Changes to a minibinder against an RNA 2',3'-cyclic phosphodiesterase

The target is an RNA 2',3'-cyclic phosphodiesterase from a Betaproteobacteria bacterium, and the binder is a 63-residue miniprotein.

Target sequence: MSEAAETVRLFFALWPANALQEKLAIWARQAADRGRAMRRENIHLTLAFLGATEASLIPSLTAHALSVRFGPIRLPLDRVGYWKHNRIIWCGAGEEPQALVALVDALRTRLDAGGIHYDHKPFVSHITLVRNAHGLPAVPAWIPLVWQAHDFALVSSTRVEGRVSYAVLQRFPAAAD

Starting binder sequence: MKRFTFDKLFDAASDAFGIDDDSEEEILFKVLEKYYDELAKYESISEALAAMEKIFQKELAKQ

Modelled complex:
């Protein structure tokens, strides 16, 4: 006898390779001061936040995400900033790549067509580096990086021992050039 | 009366609740915005956090 629908917290993201996560985590630890640097394994760029979602929808989400056609994305991480309203230090592109905006638009279109709930706030790409921050420190200096993204991911969020833990459920590759 | 600034309560809660998710951080901020006047009056940080955690968990369940 199946229970009431189980939910899982889900989002779609660009998930950096370990080497990029490591470089970002090193900077974040040096910049954190009294804040809390993101753990290396949790560093990512959210594309669409779904929140609590019926687990039975995961096959449908996978099908919709597989139907999204996109090319590899070159994302310059050449800007770092501070958002006071949620106390985070973040990095991202000074100019959003059109390929990234197009990916998010295509993904949202598929989610809409499937009747799938997601956060409809305007997309502002960023990678959270430090939480609980008190401003952007003068040092260390930001060292621009370039992220060559070749897939995006469906990610689940759970809490383990009182901390959030992310698991990449599936990756969705870019089309070959 | 108020024993803790907004910043102190936010920082303490974010750390204590192990928040590593932007959406959870936004919920925490909204909870604190709404209930700051009450939460800042507790005698200790740990009492304030215990009360805040109950509200925060309720708001998380709505997501």
């Amino acid at each position: 006898m199946s229970e009431a629908a189980e939910t899982v917290r889900l989002f779609f993201a660009l998930w950096p390779a370990n080497a990029l996560q490591e470089k970002l985590a090193i900077w974040a630890r040096q910049a954190a001061d009294r804040g809390r640097a993101m753990r290396r394994e949790n560093i990512h760029l959210t594309l669409a936040f779904l929140g609590a979602t019926e687990a039975s929808l995961i096959p449908s989400l996978t099908a919709h995400a597989l139907s999204v056609r996109f090319g590899p994305i070159r994302l310059p991480l050449d800007r770092v900033g501070y958002w006071k309203h949620n106390r985070i230090i973040w990095c991202g592109a000074g100019e959003e790549p059109q390929a990234l905006v197009a990916l998010v638009d295509a993904l949202r279109t598929r989610l809409d067509a499937g009747g799938i709930h997601y956060d409809h706030k305007p997309f502002v790409s960023h990678i959270t580096l430090v939480r609980n921050a008190h401003g952007l420190p003068a040092v260390p200096a930001w060292i621009p990086l370039v992220w060559q993204a070749h897939d995006f991911a469906l990610v689940s969020s759970t809490r383990v021992e009182g901390r959030v833990s992310y698991a990449v459920l599936q990756r969705f590759p870019a089309a070959a050039d | 009366m108020k024993r803790f600034t907004f910043d102190k309560l936010f920082d303490a809660a974010s750390d204590a609740f192990g928040i590593d998710d932007d959406s959870e951080e936004e919920i925490l901020f909204k909870v604190l915005e709404k209930y700051y006047d009450e939460l800042a009056k507790y005698e200790s940080i740990s009492e304030a956090l215990a009360a805040m955690e109950k509200i925060f968990q309720k708001e998380l369940a709505k997501q």

The site spans target strands, which carry R9, F49, R87 and R131 among others, and loops, which carry R36, H85, N86 and H134. All structures and binding effects described here are computed and await experimental confirmation. Each step changes the baseline, meaning the best binder so far, and is compared with it.

1. The first step makes S23H and F29Y in the binder's second helix. The starting design has no reliable placement on the target, so the old residues have no known partners. With these changes, predicted binding goes up, and both enter the baseline. H23 rests against target F49, and Y29 against target H85. Ring-to-ring contact may help seat the helix, though neither change can be credited alone.

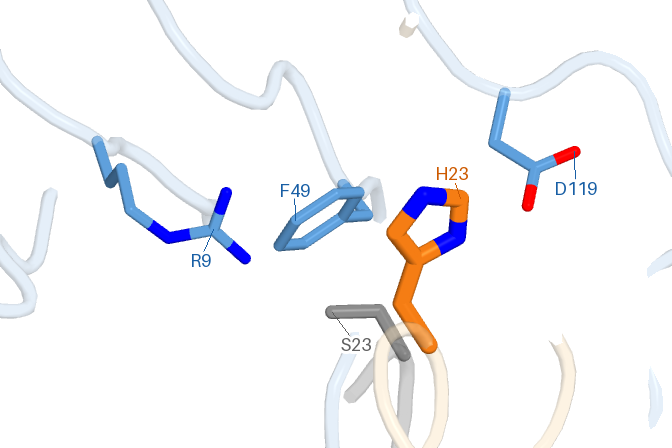
S23H is shown near target R9, F49 and D119, with the old side chain gray, the new one orange and target residues blue. In every panel, a dashed line is a polar contact in that particular model; the discussion ignores those that don't recur across predictions.

2. D21S replaces a binder loop aspartate that forms a salt bridge with target R9. The predicted effect on binding is roughly neutral, and the baseline keeps D21. The serine lies against target F49. Binder E24 loses its bridge to target R159, while binder E26 and Y29 gain contact with target H85 and K84, respectively. These gains may offset the lost charge pairs.

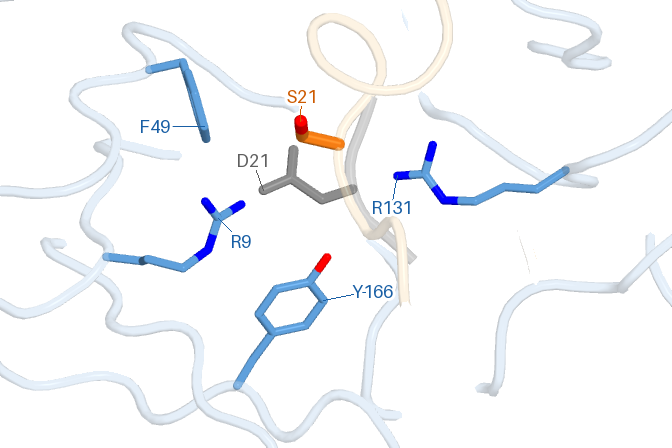
D21S is shown with target R9, F49, R131 and Y166.

3. Consider D11L with Q63T. Binder D11, in the first helix, touches target N132 and hydrogen-bonds to H134, while the terminal Q63 only grazes target H117. Predicted affinity is lowered relative to the baseline, and both changes are dropped. The model no longer places the binder with confidence. Leucine's inability to make the hydrogen bond is a plausible cause, but the changes are not tested apart.

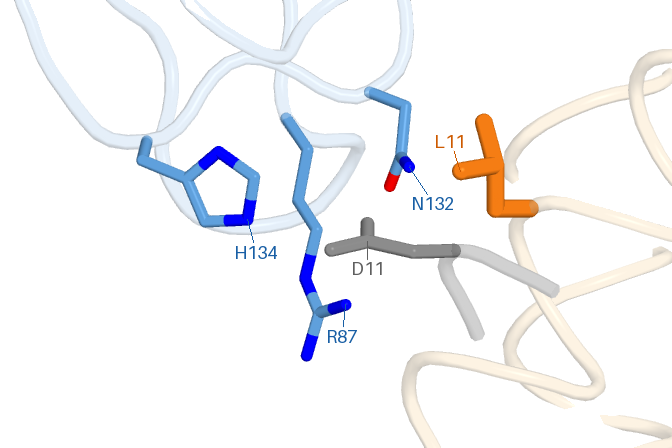
D11L is shown with target R87, N132 and H134.

4. E24L replaces a second-helix glutamate that forms salt bridges with target R9 and R159. The variant is predicted to underperform the baseline and is set aside. No dependable docking arrangement emerges, which suggests that a hydrocarbon side chain is a poor substitute for an acid between these arginines.

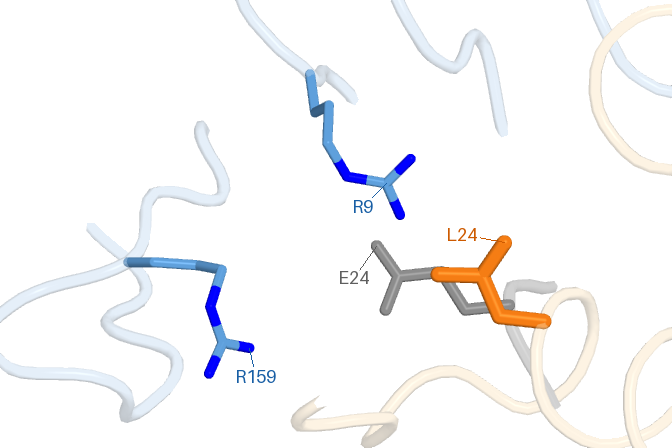
E24L is shown with target R9 and R159.

5. E25A shortens the next residue of the helix, which lies against target R131 and forms a salt bridge with it. Predicted binding rises sharply, and A25 joins the baseline. The alanine sits against target N86. Binder D15 gains a hydrogen bond to target N132, and binder E26 and Y29 settle against target H85 and K84. A small side chain probably lets the helix fit more closely along this loop, which appears to be worth more than the salt bridge.

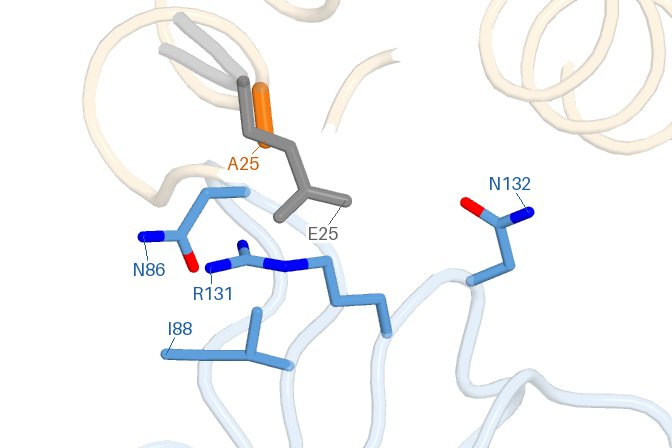
E25A is shown with target N86, I88, R131 and N132.

6. D21E lengthens the loop acid by a methylene group. The aspartate pairs with target R9, and its backbone hydrogen-bonds to target R131. The predicted effect on binding is favorable, so E21 is carried forward. Glutamate keeps the R9 bridge and adds a hydrogen bond to target S157. Binder D20 gains a bridge to target R163 and a hydrogen bond to the backbone of V164, although binder S14 and D15 lose their bonds to target R36. The extra reach likely lets the loop engage more of the site without giving up R9.

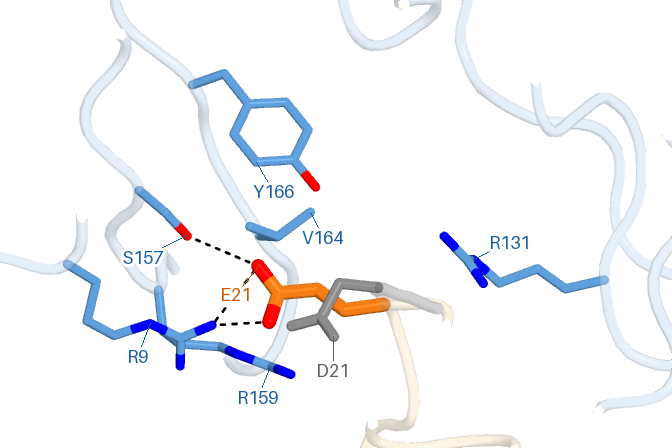
D21E is shown with target R9, R131, S157 and V164.

7. Consider E26D with K34Q, both in the second helix. Binder E26 touches target H85 and pairs with K121, whereas binder K34 has no stable partner. Predicted affinity is neither appreciably raised nor lowered, and the baseline stands. D26 keeps the K121 bridge and trades the H85 contact for a hydrogen bond to target N86, while Q34 remains unengaged. Either acid therefore seems adequate at position 26.

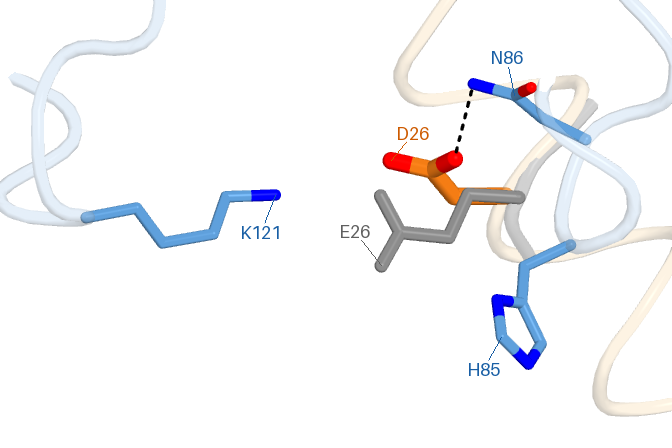
E26D is shown with target H85, N86 and K121.

8. E24Y replaces the binder glutamate that now pairs with target R159. The variant is predicted to fall far short of the baseline and is discarded. Tyrosine lies against target R9 and F49 but cannot form the salt bridge. The binder loop also rearranges, with D20 leaving target R36 and R163 for R9. As with leucine, the likely problem is the missing negative charge, for which aromatic contact does not compensate.

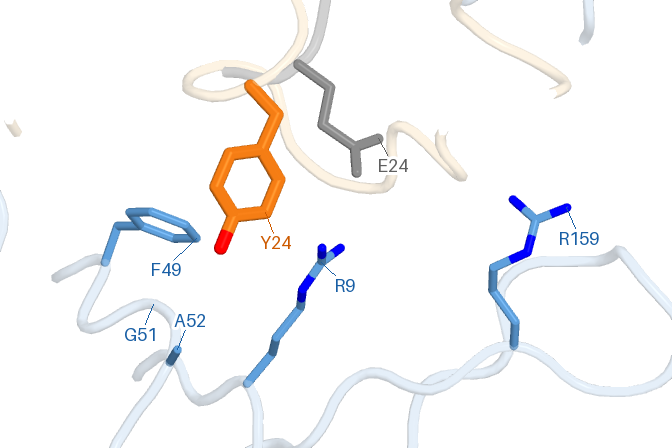
E24Y is shown with target R9, F49 and R159.

9. D22T alters the start of the second helix, where aspartate hydrogen-bonds to target H126 and T128 and pairs with R131. Predicted binding drops steeply, and D22 stays. Threonine retains the bond to T128, but merely touches H126 and loses the R131 bridge. Binder D20 also lets go of target R163. A carboxylate can apparently satisfy this whole polar cluster in a way that a hydroxyl cannot.

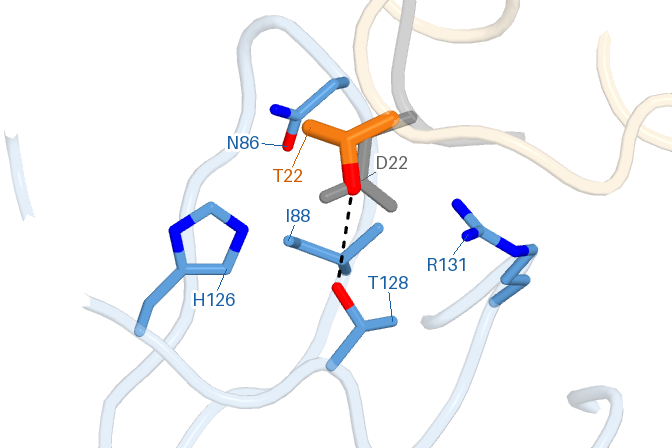
D22T is shown with target H126, T128 and R131.

10. D11Y and E26W place an aromatic residue on each of the first two helices. Binder D11 now pairs with target R87 and hydrogen-bonds to H134, while binder E26 touches target H85 and pairs with K121. The predicted effect on binding is detrimental, and neither change is kept. Y11 hydrogen-bonds to target R87 and the backbone of A133 and lies against N132 and H134, while W26 touches H85. The salt bridges are gone at both positions, and the new contacts probably fail to repay that loss.

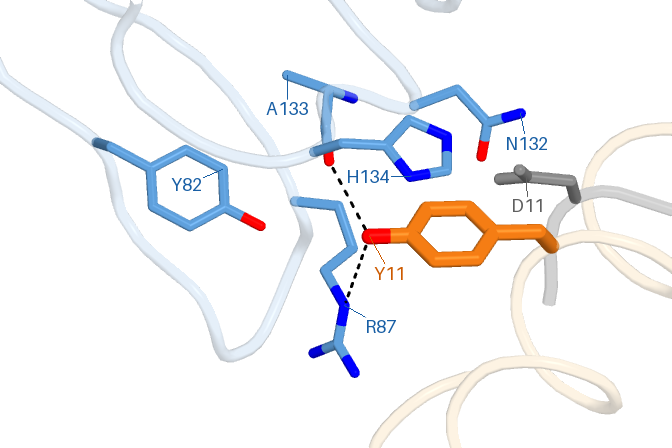
D11Y is shown with target R87, N132, A133 and H134.

11. Consider D22L with A25H. Binder D22 bonds to target H126, T128 and R131, and binder A25 rests on target N86. Predicted affinity is greatly lowered, so the baseline is unchanged. The binder has no reliable modelled position. Leucine offers the polar cluster no bonding partner, and histidine may crowd N86, so either change could be responsible.

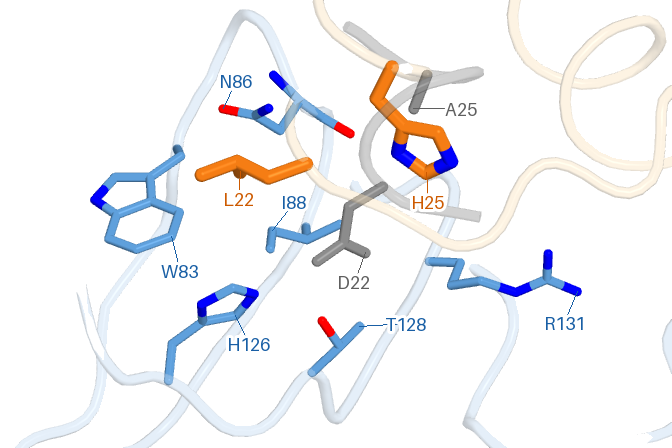
D22L and A25H are shown with target N86, H126, T128 and R131.

12. D11M and D20F replace two binder acids. D11 bonds to target R87 and H134, while D20, in the loop, pairs with target R36 and R163 and hydrogen-bonds to the backbone of V164. The pair is predicted to underperform the baseline by a wide margin and is dropped. M11 only touches H134. F20 keeps a backbone hydrogen bond to target R131 and lies against S157, V164 and Y166. The lost arginine pairings are the likely cost, although it cannot be divided between the positions.

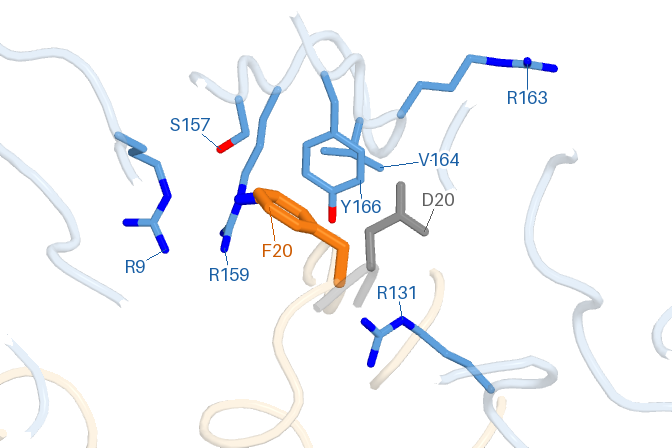
D20F is shown with target R131, S157, R163, V164 and Y166.

13. E21D and E24K shorten one binder acid and reverse the charge of another. E21 bonds to target R9 and S157, and E24 pairs with target R159. Predicted binding goes down, and both glutamates stay. D21 still pairs with R9 but loses S157, while K24 brings a positive charge close to R9. Binder D20 shifts from target R36 and R163 to R159. Charge repulsion and the undoing of step 6 probably both contribute.

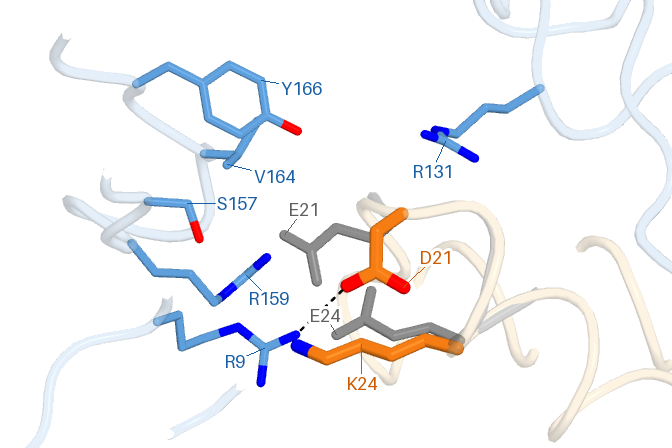
E21D and E24K are shown with target R9, S157 and R159.

14. D15E extends a first-helix acid that only brushes target N132 and R163. The predicted effect on binding is essentially neutral, and D15 is retained. Glutamate forms a salt bridge with R163, yet no clear benefit follows. One possible reason is that binder D20 already pairs with this arginine.

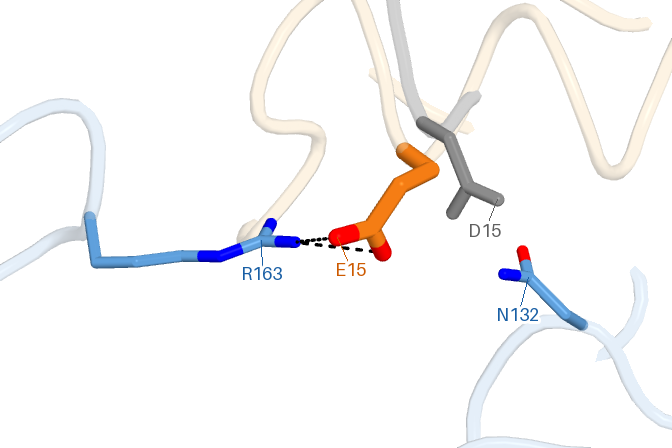
D15E is shown with target N132 and R163.

15. Consider A25T with E26Q. Binder A25 contacts target N86, and binder E26 contacts target H85 and pairs with K121. Predicted affinity is strongly lowered, and the baseline keeps A25 and E26. Threonine adds a hydrogen bond to the backbone of N86, but glutamine makes only faint contact with the target. Farther away, binder D11 and D20 lose their bridges to target R87 and R163. Added bulk at 25, lost charge at 26, or both may unsettle the fit.

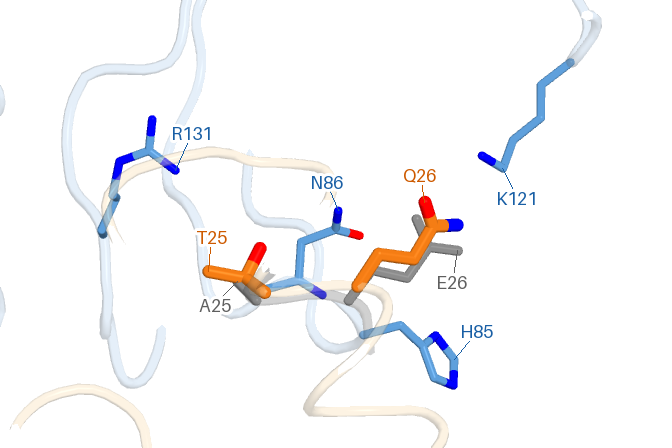
A25T and E26Q are shown with target H85, N86 and K121.

16. F10V shrinks a first-helix residue that lies against target R87. The variant is predicted to perform far below the baseline, and F10 remains. Valine still touches R87, while binder S14 loses its hydrogen bond to target N132 and binder D20 moves from target R163 to R159. These contacts do not fully explain so large an effect. The ring may offer arginine a broader face, or it may support the binder's own fold.

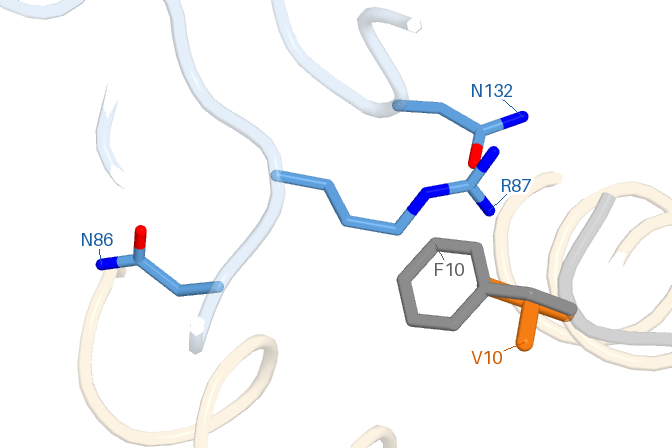
F10V is shown with target N86, R87 and N132.

17. D20M and E21F replace the adjacent acids of the binder loop. D20 pairs with target R36 and R163, and E21 bonds to target R9 and S157. Predicted binding falls sharply, and neither change is adopted. M20 makes backbone hydrogen bonds to target R131 and Y166 and touches R159 and V164, while F21 lies against target R9, F11 and F49. Binder D11 also loses its bridge to target R87. Nonpolar contact again seems a poor exchange for charge pairing, though the changes are assessed only together.

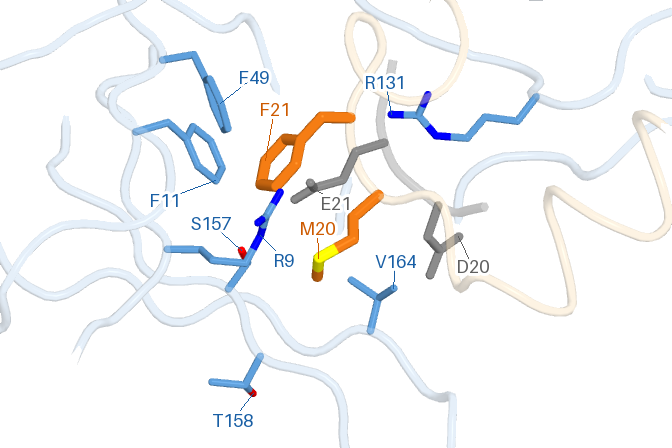
D20M and E21F are shown with target R9, F11, F49, R131 and V164.

The best design overall is the baseline reached at step 6, which carries D21E, S23H, E25A and F29Y. It is predicted to bind far better than the starting design, and its interface is modelled with confidence.

Final binder sequence: MKRFTFDKLFDAASDAFGIDEDHEAEILYKVLEKYYDELAKYESISEALAAMEKIFQKELAKQ

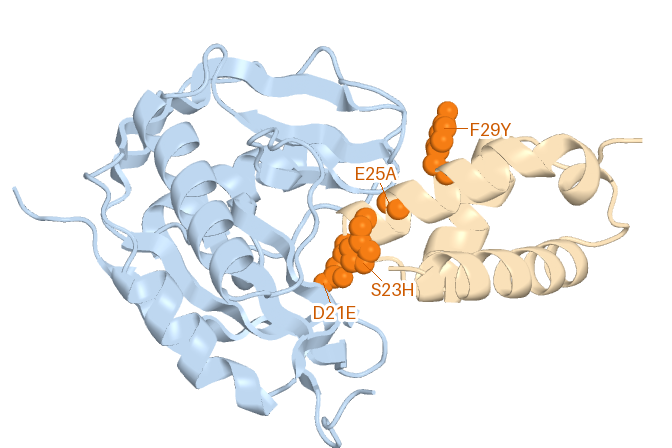
The final complex is shown with the target pale blue, the binder pale orange and the side chains that differ from the start as orange spheres.

For this arginine-rich site, the predictions favor an acidic binder loop and helix start. Binder D22 against target H126, T128 and R131, and binder E24 against target R159, have direct support from single changes, as does glutamate over aspartate at 21, facing target R9 and S157. Paired changes also point to acids at 20 for target R36 and R163, at 11 for R87 and H134, and at 26 for K121, where either length appears to serve.

Around these charges, the predictions favor phenylalanine at binder position 10 against target R87 and a small alanine at 25 against N86. Histidine at 23 on target F49 and tyrosine at 29 on K84, H85 and R87 are supported as a pair. The predictions argue against hydrophobic replacements for the interface acids, positive charge near target R9 and bulk at binder position 25. A salt bridge is not always an advantage, since adding one at 15 leaves predicted binding about level, and the largest predicted gain comes from giving one up at 25.